Tuning a nanobody against bacterial glutathione synthetase

The target, bacterial glutathione synthetase (possibly just one domain of it): MIKLGIVMDPIAHINIKKDSSFAMLLEAQRRGYELHYMEMADLYLNNGEARARTRLLSVEQNYDKWYEFGSEQDIALADLNVVTDA

The starting nanobody: QVQLQESGGGLVQAGGSLRLSCAASERTSSFLEMGWYRQAPGKEREFVATIYIDGETDYADSVKGRFTISRDNAKNTVYLQMNSLKPEDTAVYYCAAEKIEFFYFAEYWGQGTQVTVSS

The two are predicted to dock like this:
Amino acid sequence: MIKLGIVMDPIAHINIKKDSSFAMLLEAQRRGYELHYMEMADLYLNNGEARARTRLLSVEQNYDKWYEFGSEQDIALADLNVVTDA
Amino acid sequence: QVQLQESGGGLVQAGGSLRLSCAASERTSSFLEMGWYRQAPGKEREFVATIYIDGETDYADSVKGRFTISRDNAKNTVYLQMNSLKPEDTAVYYCAAEKIEFFYFAEYWGQGTQVTVSS
């Protein structure tokens, strides 16, 4: 199971018609990767260990409802393959 | 720039074995997958084997049971153990790796190593 840590601006505010980051999320989900969603404010240090409070993310090409959050987790960034939107 | 360097190719008699190596210029744990493709003269490049970052593997039907892919993260190297070689395995073998950069999938390829299996 491949676990992607997705660090991005709020997904509720993106335009899925034009956002290349959304295309990457759809493809990662199609490949069966777990998407662990976080925003910059969700990252923190605990005794020198980088961690985040993440939410599992599901995405869909639907202009009325393009995302849904699953369970929340507090997870070490070392356990994720982290990607950030530049 | 990510660089992949293959080695271990050569001439071998049918039924023989070779081990290919692919050394990466960065940590192998930064790639979502690394694998091998091959191209024989006059044919399209075809998939051979891949190893994913989580350790799962996948093989082309034509090599299952004969080839084994493995990874040594301490050496930043992926291996392809090729046993029971056949003349049909003659090809240039390419190492390939994929990772996500800035929200896009990036592919990297080596220059290839020749494997020739004589009867």

The site combines a helical stretch of the target, including Ser21, Met24, Ala28 and Arg31, with strand residues such as Leu4, Ile6, Asn81 and Val83. Target loops add Met1, Ile2, Tyr33 and Thr84 through Ala86. Numbering runs sequentially along each chain, and every mutation is in the nanobody.

All structures here are computer models, and their binding effects are predicted rather than measured. Each variant is compared with the parent sequence, meaning the best design up to that point.

1. I53L changes a CDR2 residue resting against target Ile2, while F103L replaces a CDR3 ring nestled among target Ile6, Ser21, Met24 and Val83 through Asp85. Quick sanity check on the pair: gain, loss, or wash? Result: a large predicted loss. The variant has no reliable modelled placement. Leucine may fill the ring's space poorly, but either mutation could be responsible.

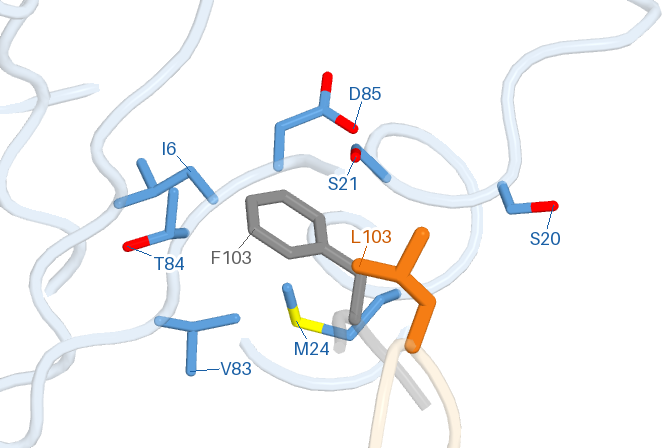
F103L amid target Ile6, Ser21, Met24 and Val83, with the old side chain gray, the new one orange and target residues blue. Throughout, dashed lines are the polar contacts of just the one model drawn; the text goes by what most predictions agree on, which may be fewer bonds.

2. F103T swaps that same ring for threonine, and Y104L replaces a neighbor that grazes target Met24. Is this variant predicted to bind more tightly than the parent sequence? Result: no, less tightly. Its position on the target is uncertain. A small polar residue seems a poor substitute for phenylalanine's broad surface, though Y104L may contribute.

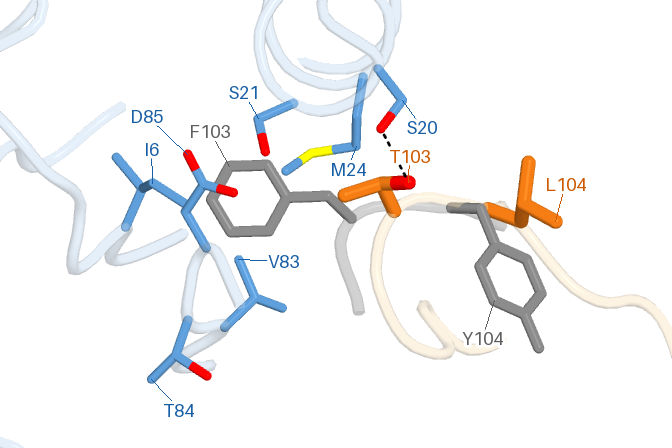
F103T and Y104L, shown with target Ser20, Ser21, Met24 and Val83.

3. F105Q puts an amide in place of a CDR3 ring lying against target Met24, Glu27, Ala28, Arg31 and Tyr33. Does it leave predicted binding unchanged? Result: no, binding drops sharply. No dependable docking emerges. This lone mutation suggests that the helix face needs a flat, hydrophobic cover, which flexible, polar glutamine cannot supply.

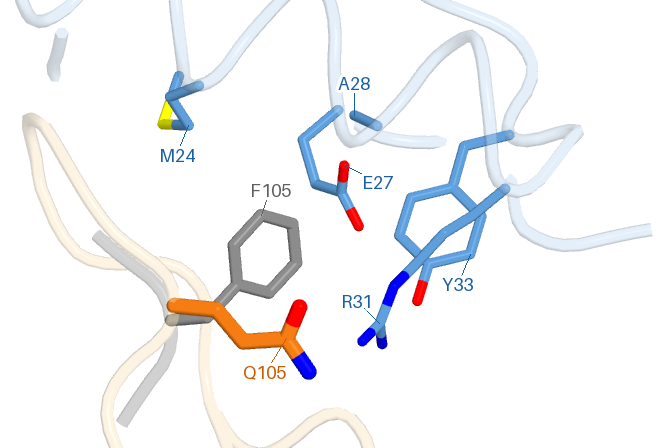
F105Q beside target Met24, Glu27, Ala28, Arg31 and Tyr33.

4. L32H changes the CDR1 leucine that leans on target Tyr33. Is that a gain, a loss, or a wash? Result: a large predicted loss. The model cannot place the nanobody with confidence. Histidine is more polar than leucine, and burying it here probably costs more than its contacts return.

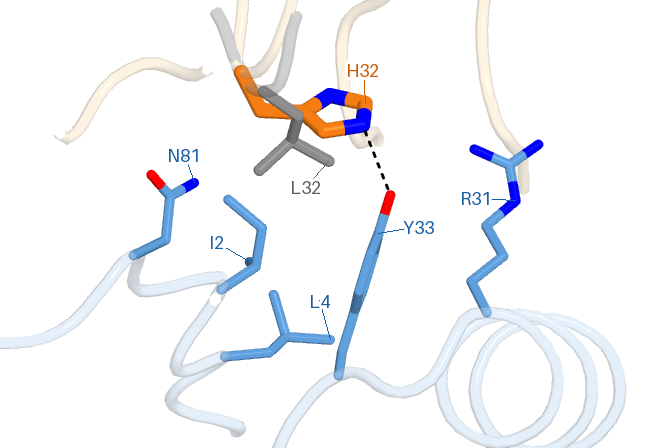
L32H with target Ile2, Leu4, Arg31, Tyr33 and Asn81.

5. I53S shrinks the side chain touching target Ile2, and F102H changes a CDR3 ring that meets target Ala86. Should this variant bind more tightly than the parent sequence? Result: yes, much more tightly in the prediction, and both mutations carry forward. Ser53 hydrogen-bonds to target Asn81, while His102 brushes target Ser20, Thr84 and Asp85. Polar side chains plausibly suit these polar neighbors, although the credit cannot be divided.

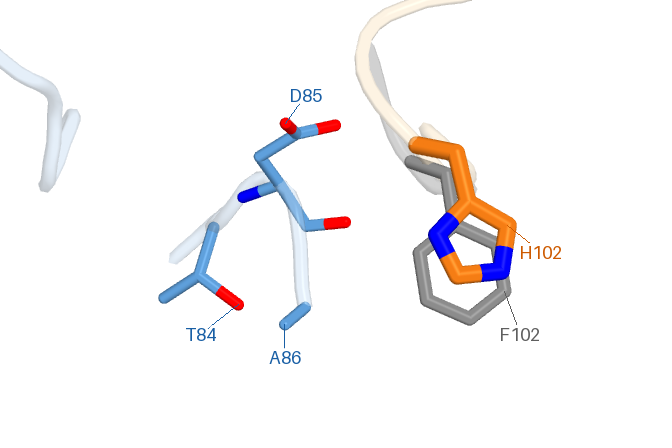
F102H near target Thr84, Asp85 and Ala86.

6. A106K adds a positive charge at a CDR3 position with no consistent target contact. Does predicted binding stay the same? Result: no, it goes up, and Lys106 joins the parent sequence. Lysine makes no lasting contact either, so the contacts do not explain the gain.

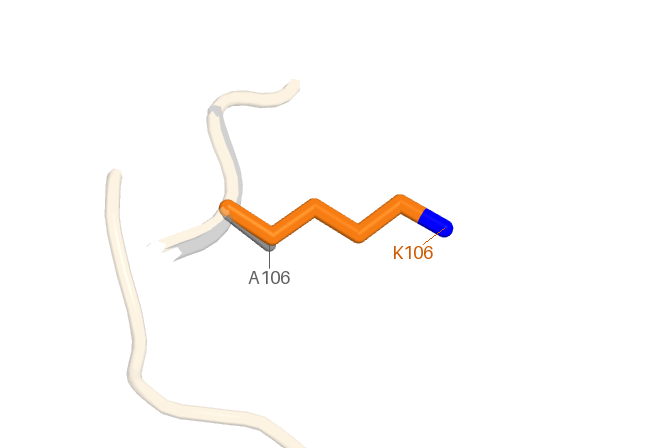
A106K, with no target residue near enough to draw.

7. E98W replaces the CDR3 glutamate that forms a salt bridge with target Arg31. F103H alters the ring contacting target Ser20, Ser21, Met24 and Val83 through Asp85. Gain, loss, or wash? Result: a large predicted loss. Trp98 rests against Arg31, and His103 reaches only target Ser21 and Ala86. Nanobody Glu33 picks up target Arg31 and Tyr33, and nanobody Glu56 replaces Asp54 as the partner of target Met1. These rearrangements apparently cannot replace the original charge pair and hydrophobic packing.

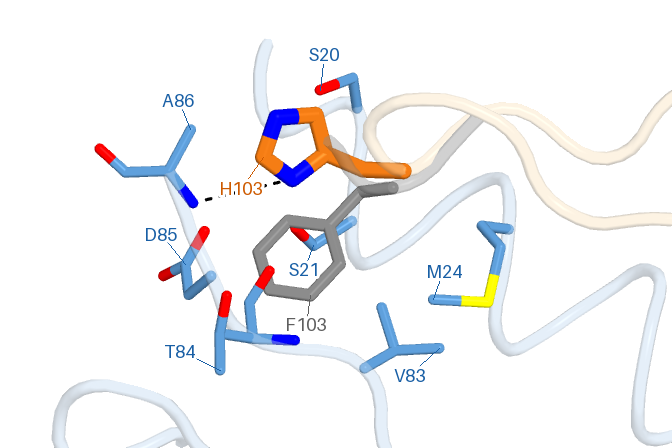
F103H among target Ser21, Met24, Val83 and Ala86.

8. S30N enlarges a CDR1 residue that only skims target Asn81. Is the variant expected to bind more tightly than the parent sequence? Result: no, about as tightly, so Ser30 stays. Asparagine makes the same glancing contact, suggesting that either small polar residue fits at this edge.

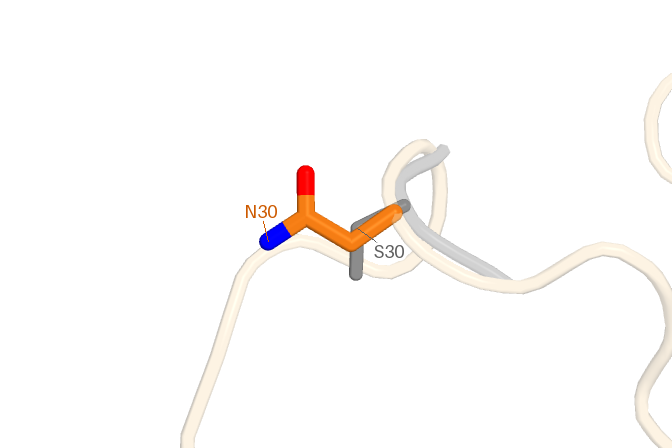
S30N, with no target residue within drawing range.

9. I100Y changes the CDR3 isoleucine seated against target Leu4, Met24 and Val83. Does it leave predicted binding unchanged? Result: no, binding falls steeply. There is no trustworthy bound arrangement to inspect. Tyrosine is probably too long for this hydrophobic patch, and its hydroxyl may lack a partner.

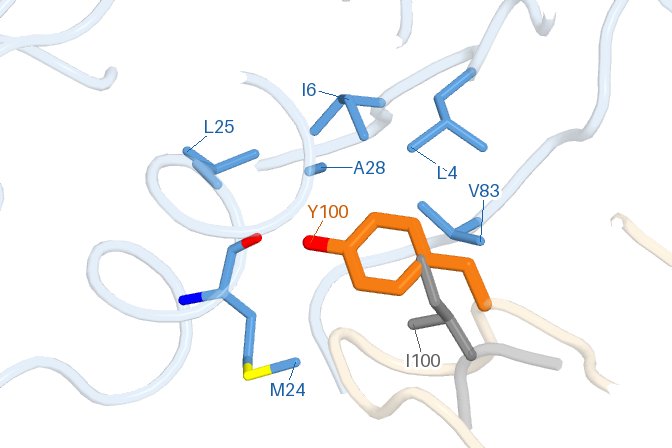
I100Y with target Leu4, Ile6, Met24 and Val83.

10. L32N replaces the leucine now touching target Tyr33 and Asn81, while F105D replaces the ring along target Met24, Glu27, Ala28 and Arg31. Quick check: gain, loss, or wash? Result: a large predicted loss. The binding geometry is unresolved. As with L32H and F105Q, losing hydrophobic surface is a likely cause, and aspartate might also repel target Glu27.

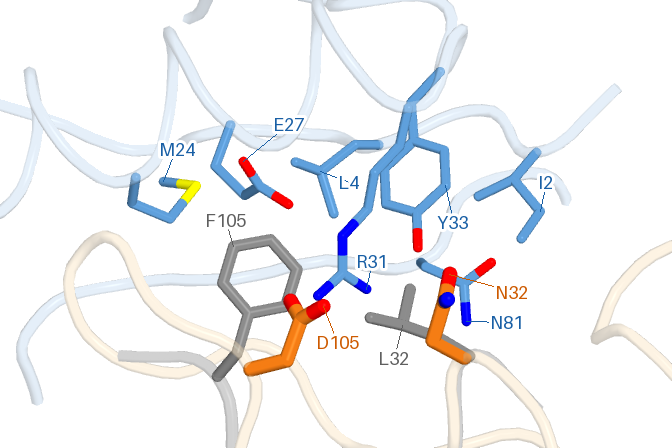
F105D and L32N laid onto the parent's pose, with target Met24, Glu27, Arg31, Tyr33 and Asn81.

11. S53I reverts the serine that hydrogen-bonds to target Asn81, and Y104M replaces a tyrosine now resting on target Ser20. Does the modelled variant bind more tightly than the parent sequence? Result: no, less tightly. Ile53 contacts target Ile2 and Asn81 without the hydrogen bond, and Met104 grazes target Ser20 and Met24. The missing bond may matter, though its effect is not isolated.

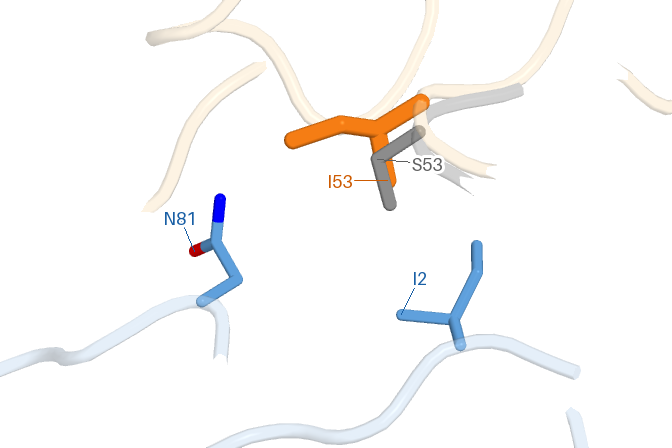
S53I beside target Ile2 and Asn81.

12. L32F enlarges the residue against target Tyr33 and Asn81, while E98D shortens the one paired with target Arg31. Is predicted binding unchanged? Result: no, it goes far down. Phe32 adds a contact with target Leu4, Asp98 keeps the salt bridge, and nanobody Glu33 engages target Arg31 and Tyr33. However, nanobody Ser53 loses its hydrogen bond to Asn81. The altered sizes may shift the fit, even though both mutations preserve the general chemistry.

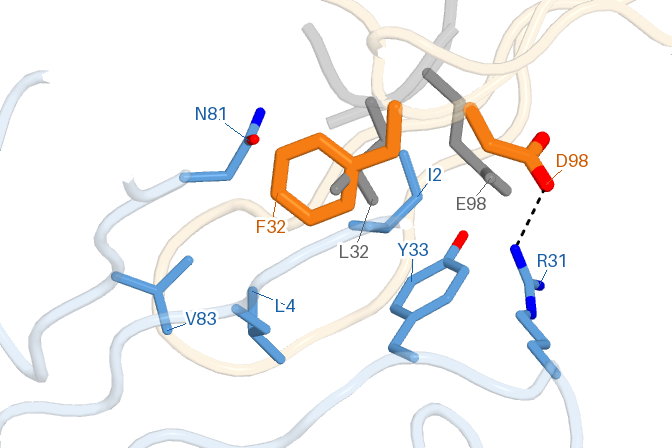
L32F and E98D with target Leu4, Arg31, Tyr33 and Asn81.

13. Y52K replaces a CDR2 tyrosine lying against target Ile2, and Y104Q replaces the one against target Ser20. Gain, loss, or wash? Result: a predicted gain, and both mutations enter the parent sequence. Lys52 still contacts Ile2, presumably through its hydrocarbon stem, while Gln104 has no persistent partner. Neither ring appears essential, but the contacts leave the improvement unexplained.

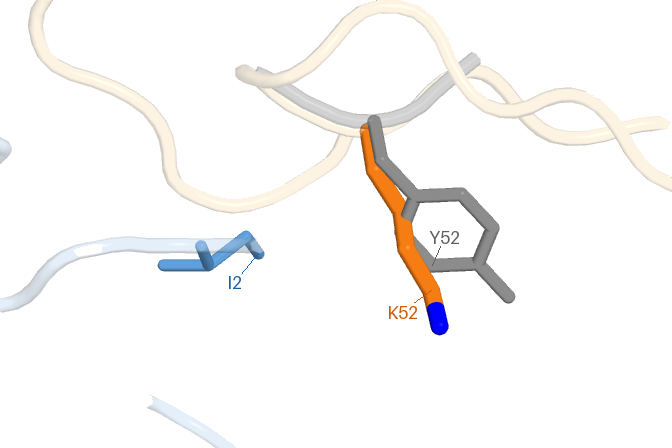
Y52K next to target Ile2.

14. S53R puts a long, charged side chain where serine hydrogen-bonds to target Asn81. Is it predicted to bind more tightly than the parent sequence? Result: no, less tightly. Arg53 bonds to and presses against Asn81, adding hydrogen bonds to the target backbone at Ala78 and Leu80. Target Ile2 loses contact with nanobody Asp54 and gains it with Leu32. Immobilizing arginine and stripping away its water may cost more than the extra bonds repay.

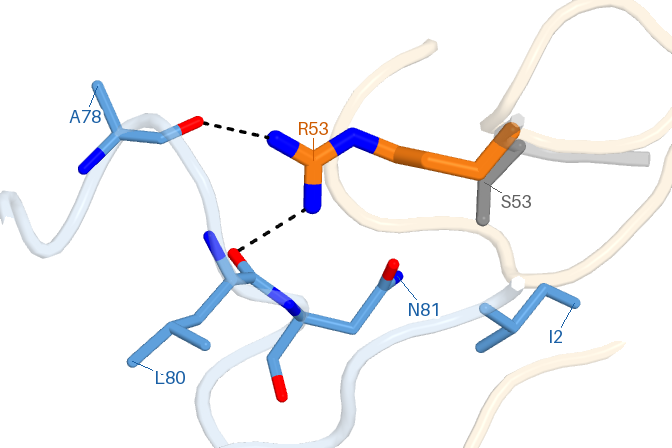
S53R with target Ile2, Ala78, Leu80 and Asn81.

15. S53V removes the hydroxyl bonded to target Asn81, and H102F reverts a histidine that now hydrogen-bonds to the backbone of target Asp85. Does predicted binding hold steady? Result: no, it goes down. Val53 meets target Ile2, Phe102 returns to target Ala86, and nanobody Phe103 gains target Met8. This roughly reverses variant 5, again suggesting that the pair does better with polar contacts.

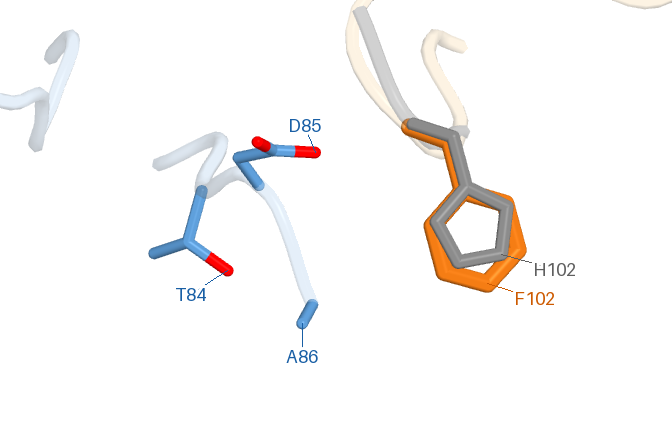
H102F alongside target Thr84, Asp85 and Ala86.

16. I100V trims the residue against target Leu4, Met24 and Val83. F103Y adds a hydroxyl to the ring among target Ile6, Ser20, Ser21, Met24 and Val83 through Asp85. Quick sanity check: gain, loss, or wash? Result: a predicted loss. Val100 retains only Val83, while Tyr103 gains a hydrogen bond to the Asp85 backbone but loses Ile6. Nanobody Asp54 also lets go of target Ile2. Poorer hydrophobic packing from either mutation could outweigh the new bond.

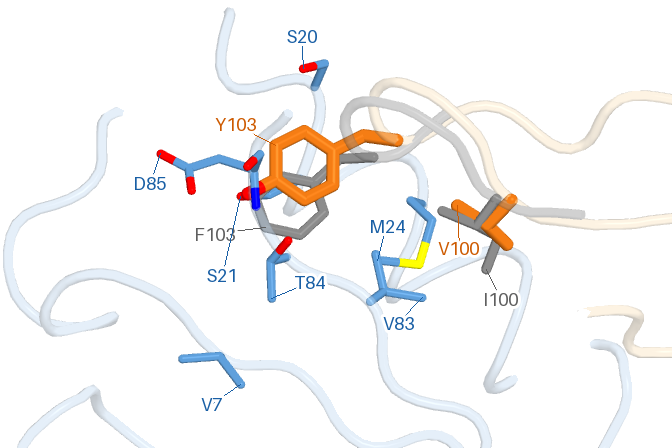
F103Y and I100V with target Ser21, Met24, Val83 and Asp85.

17. L32P replaces the leucine against target Tyr33 and Asn81, and S53I replaces the serine bonded to that same asparagine. Should the variant bind more tightly than the parent sequence? Result: no, far less tightly by prediction. Pro32 contacts target Ile2 instead, and Ile53 finds no stable partner. Proline may distort CDR1 while both positions lose their hold on Asn81.

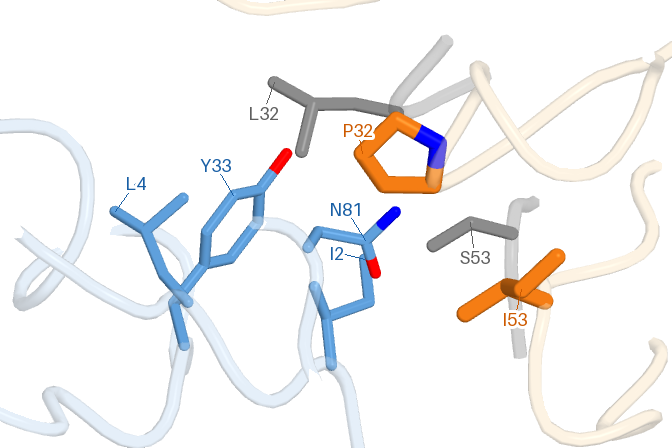
L32P and S53I with target Ile2, Leu4, Tyr33 and Asn81.

18. F31Q changes a CDR1 ring in only light contact with target Asn81. Does it leave predicted binding unchanged? Result: no, binding goes down. The Gln31 backbone hydrogen-bonds to Asn81, nanobody Ser29 bonds to the backbone of target Val82, and nanobody Leu32 reaches target Ile2. These added contacts do not explain the loss; perhaps phenylalanine helps support the loop's shape.

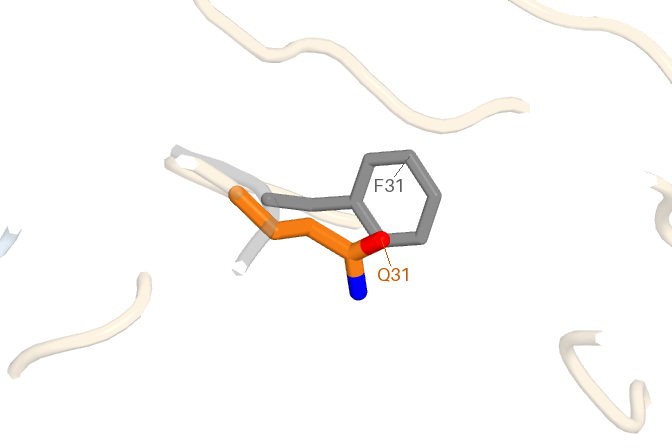
F31Q, with no target residue close enough to show.

The best design overall is variant 13, which carries Y52K, I53S, F102H, Y104Q and A106K. It is predicted to bind far better than the starting nanobody, and its interface is modelled with confidence.

Its sequence: QVQLQESGGGLVQAGGSLRLSCAASERTSSFLEMGWYRQAPGKEREFVATIKSDGETDYADSVKGRFTISRDNAKNTVYLQMNSLKPEDTAVYYCAAEKIEHFQFKEYWGQGTQVTVSS

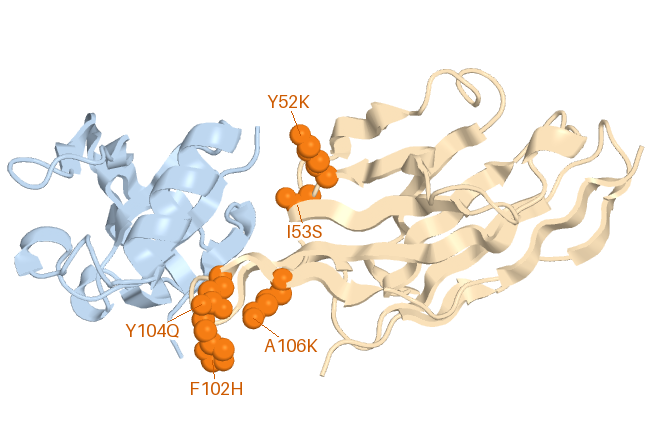
The whole final complex, with the target pale blue, the nanobody pale orange and side chains that differ from the start as orange spheres.

So what does this target want? The predictions favor a closely fitted hydrophobic center on the binder: Ile100 against target Leu4, Met24 and Val83, Phe103 between the helix and target Ile6 and Val83, Phe105 along the helix, and Leu32 against target Tyr33. Beside them, the binder's Glu98 pairs with target Arg31, though it is never varied alone.

Around that center, the predictions favor compact hydrogen-bonding residues, with Ser53 facing target Asn81 and His102 facing the backbone of target Asp85. The binder's Lys52 and Asp54 cover the target's N-terminus. Lys106, the Lys52 and Gln104 combination, and keeping Phe31 are also favored, for reasons the contacts do not reveal.

The predictions argue against making the center polar, resizing its side chains, or putting arginine at position 53, and hydrophobic residues there look doubtful too. Extra contacts alone are a poor guide, since several variants add hydrogen bonds and still lose predicted binding.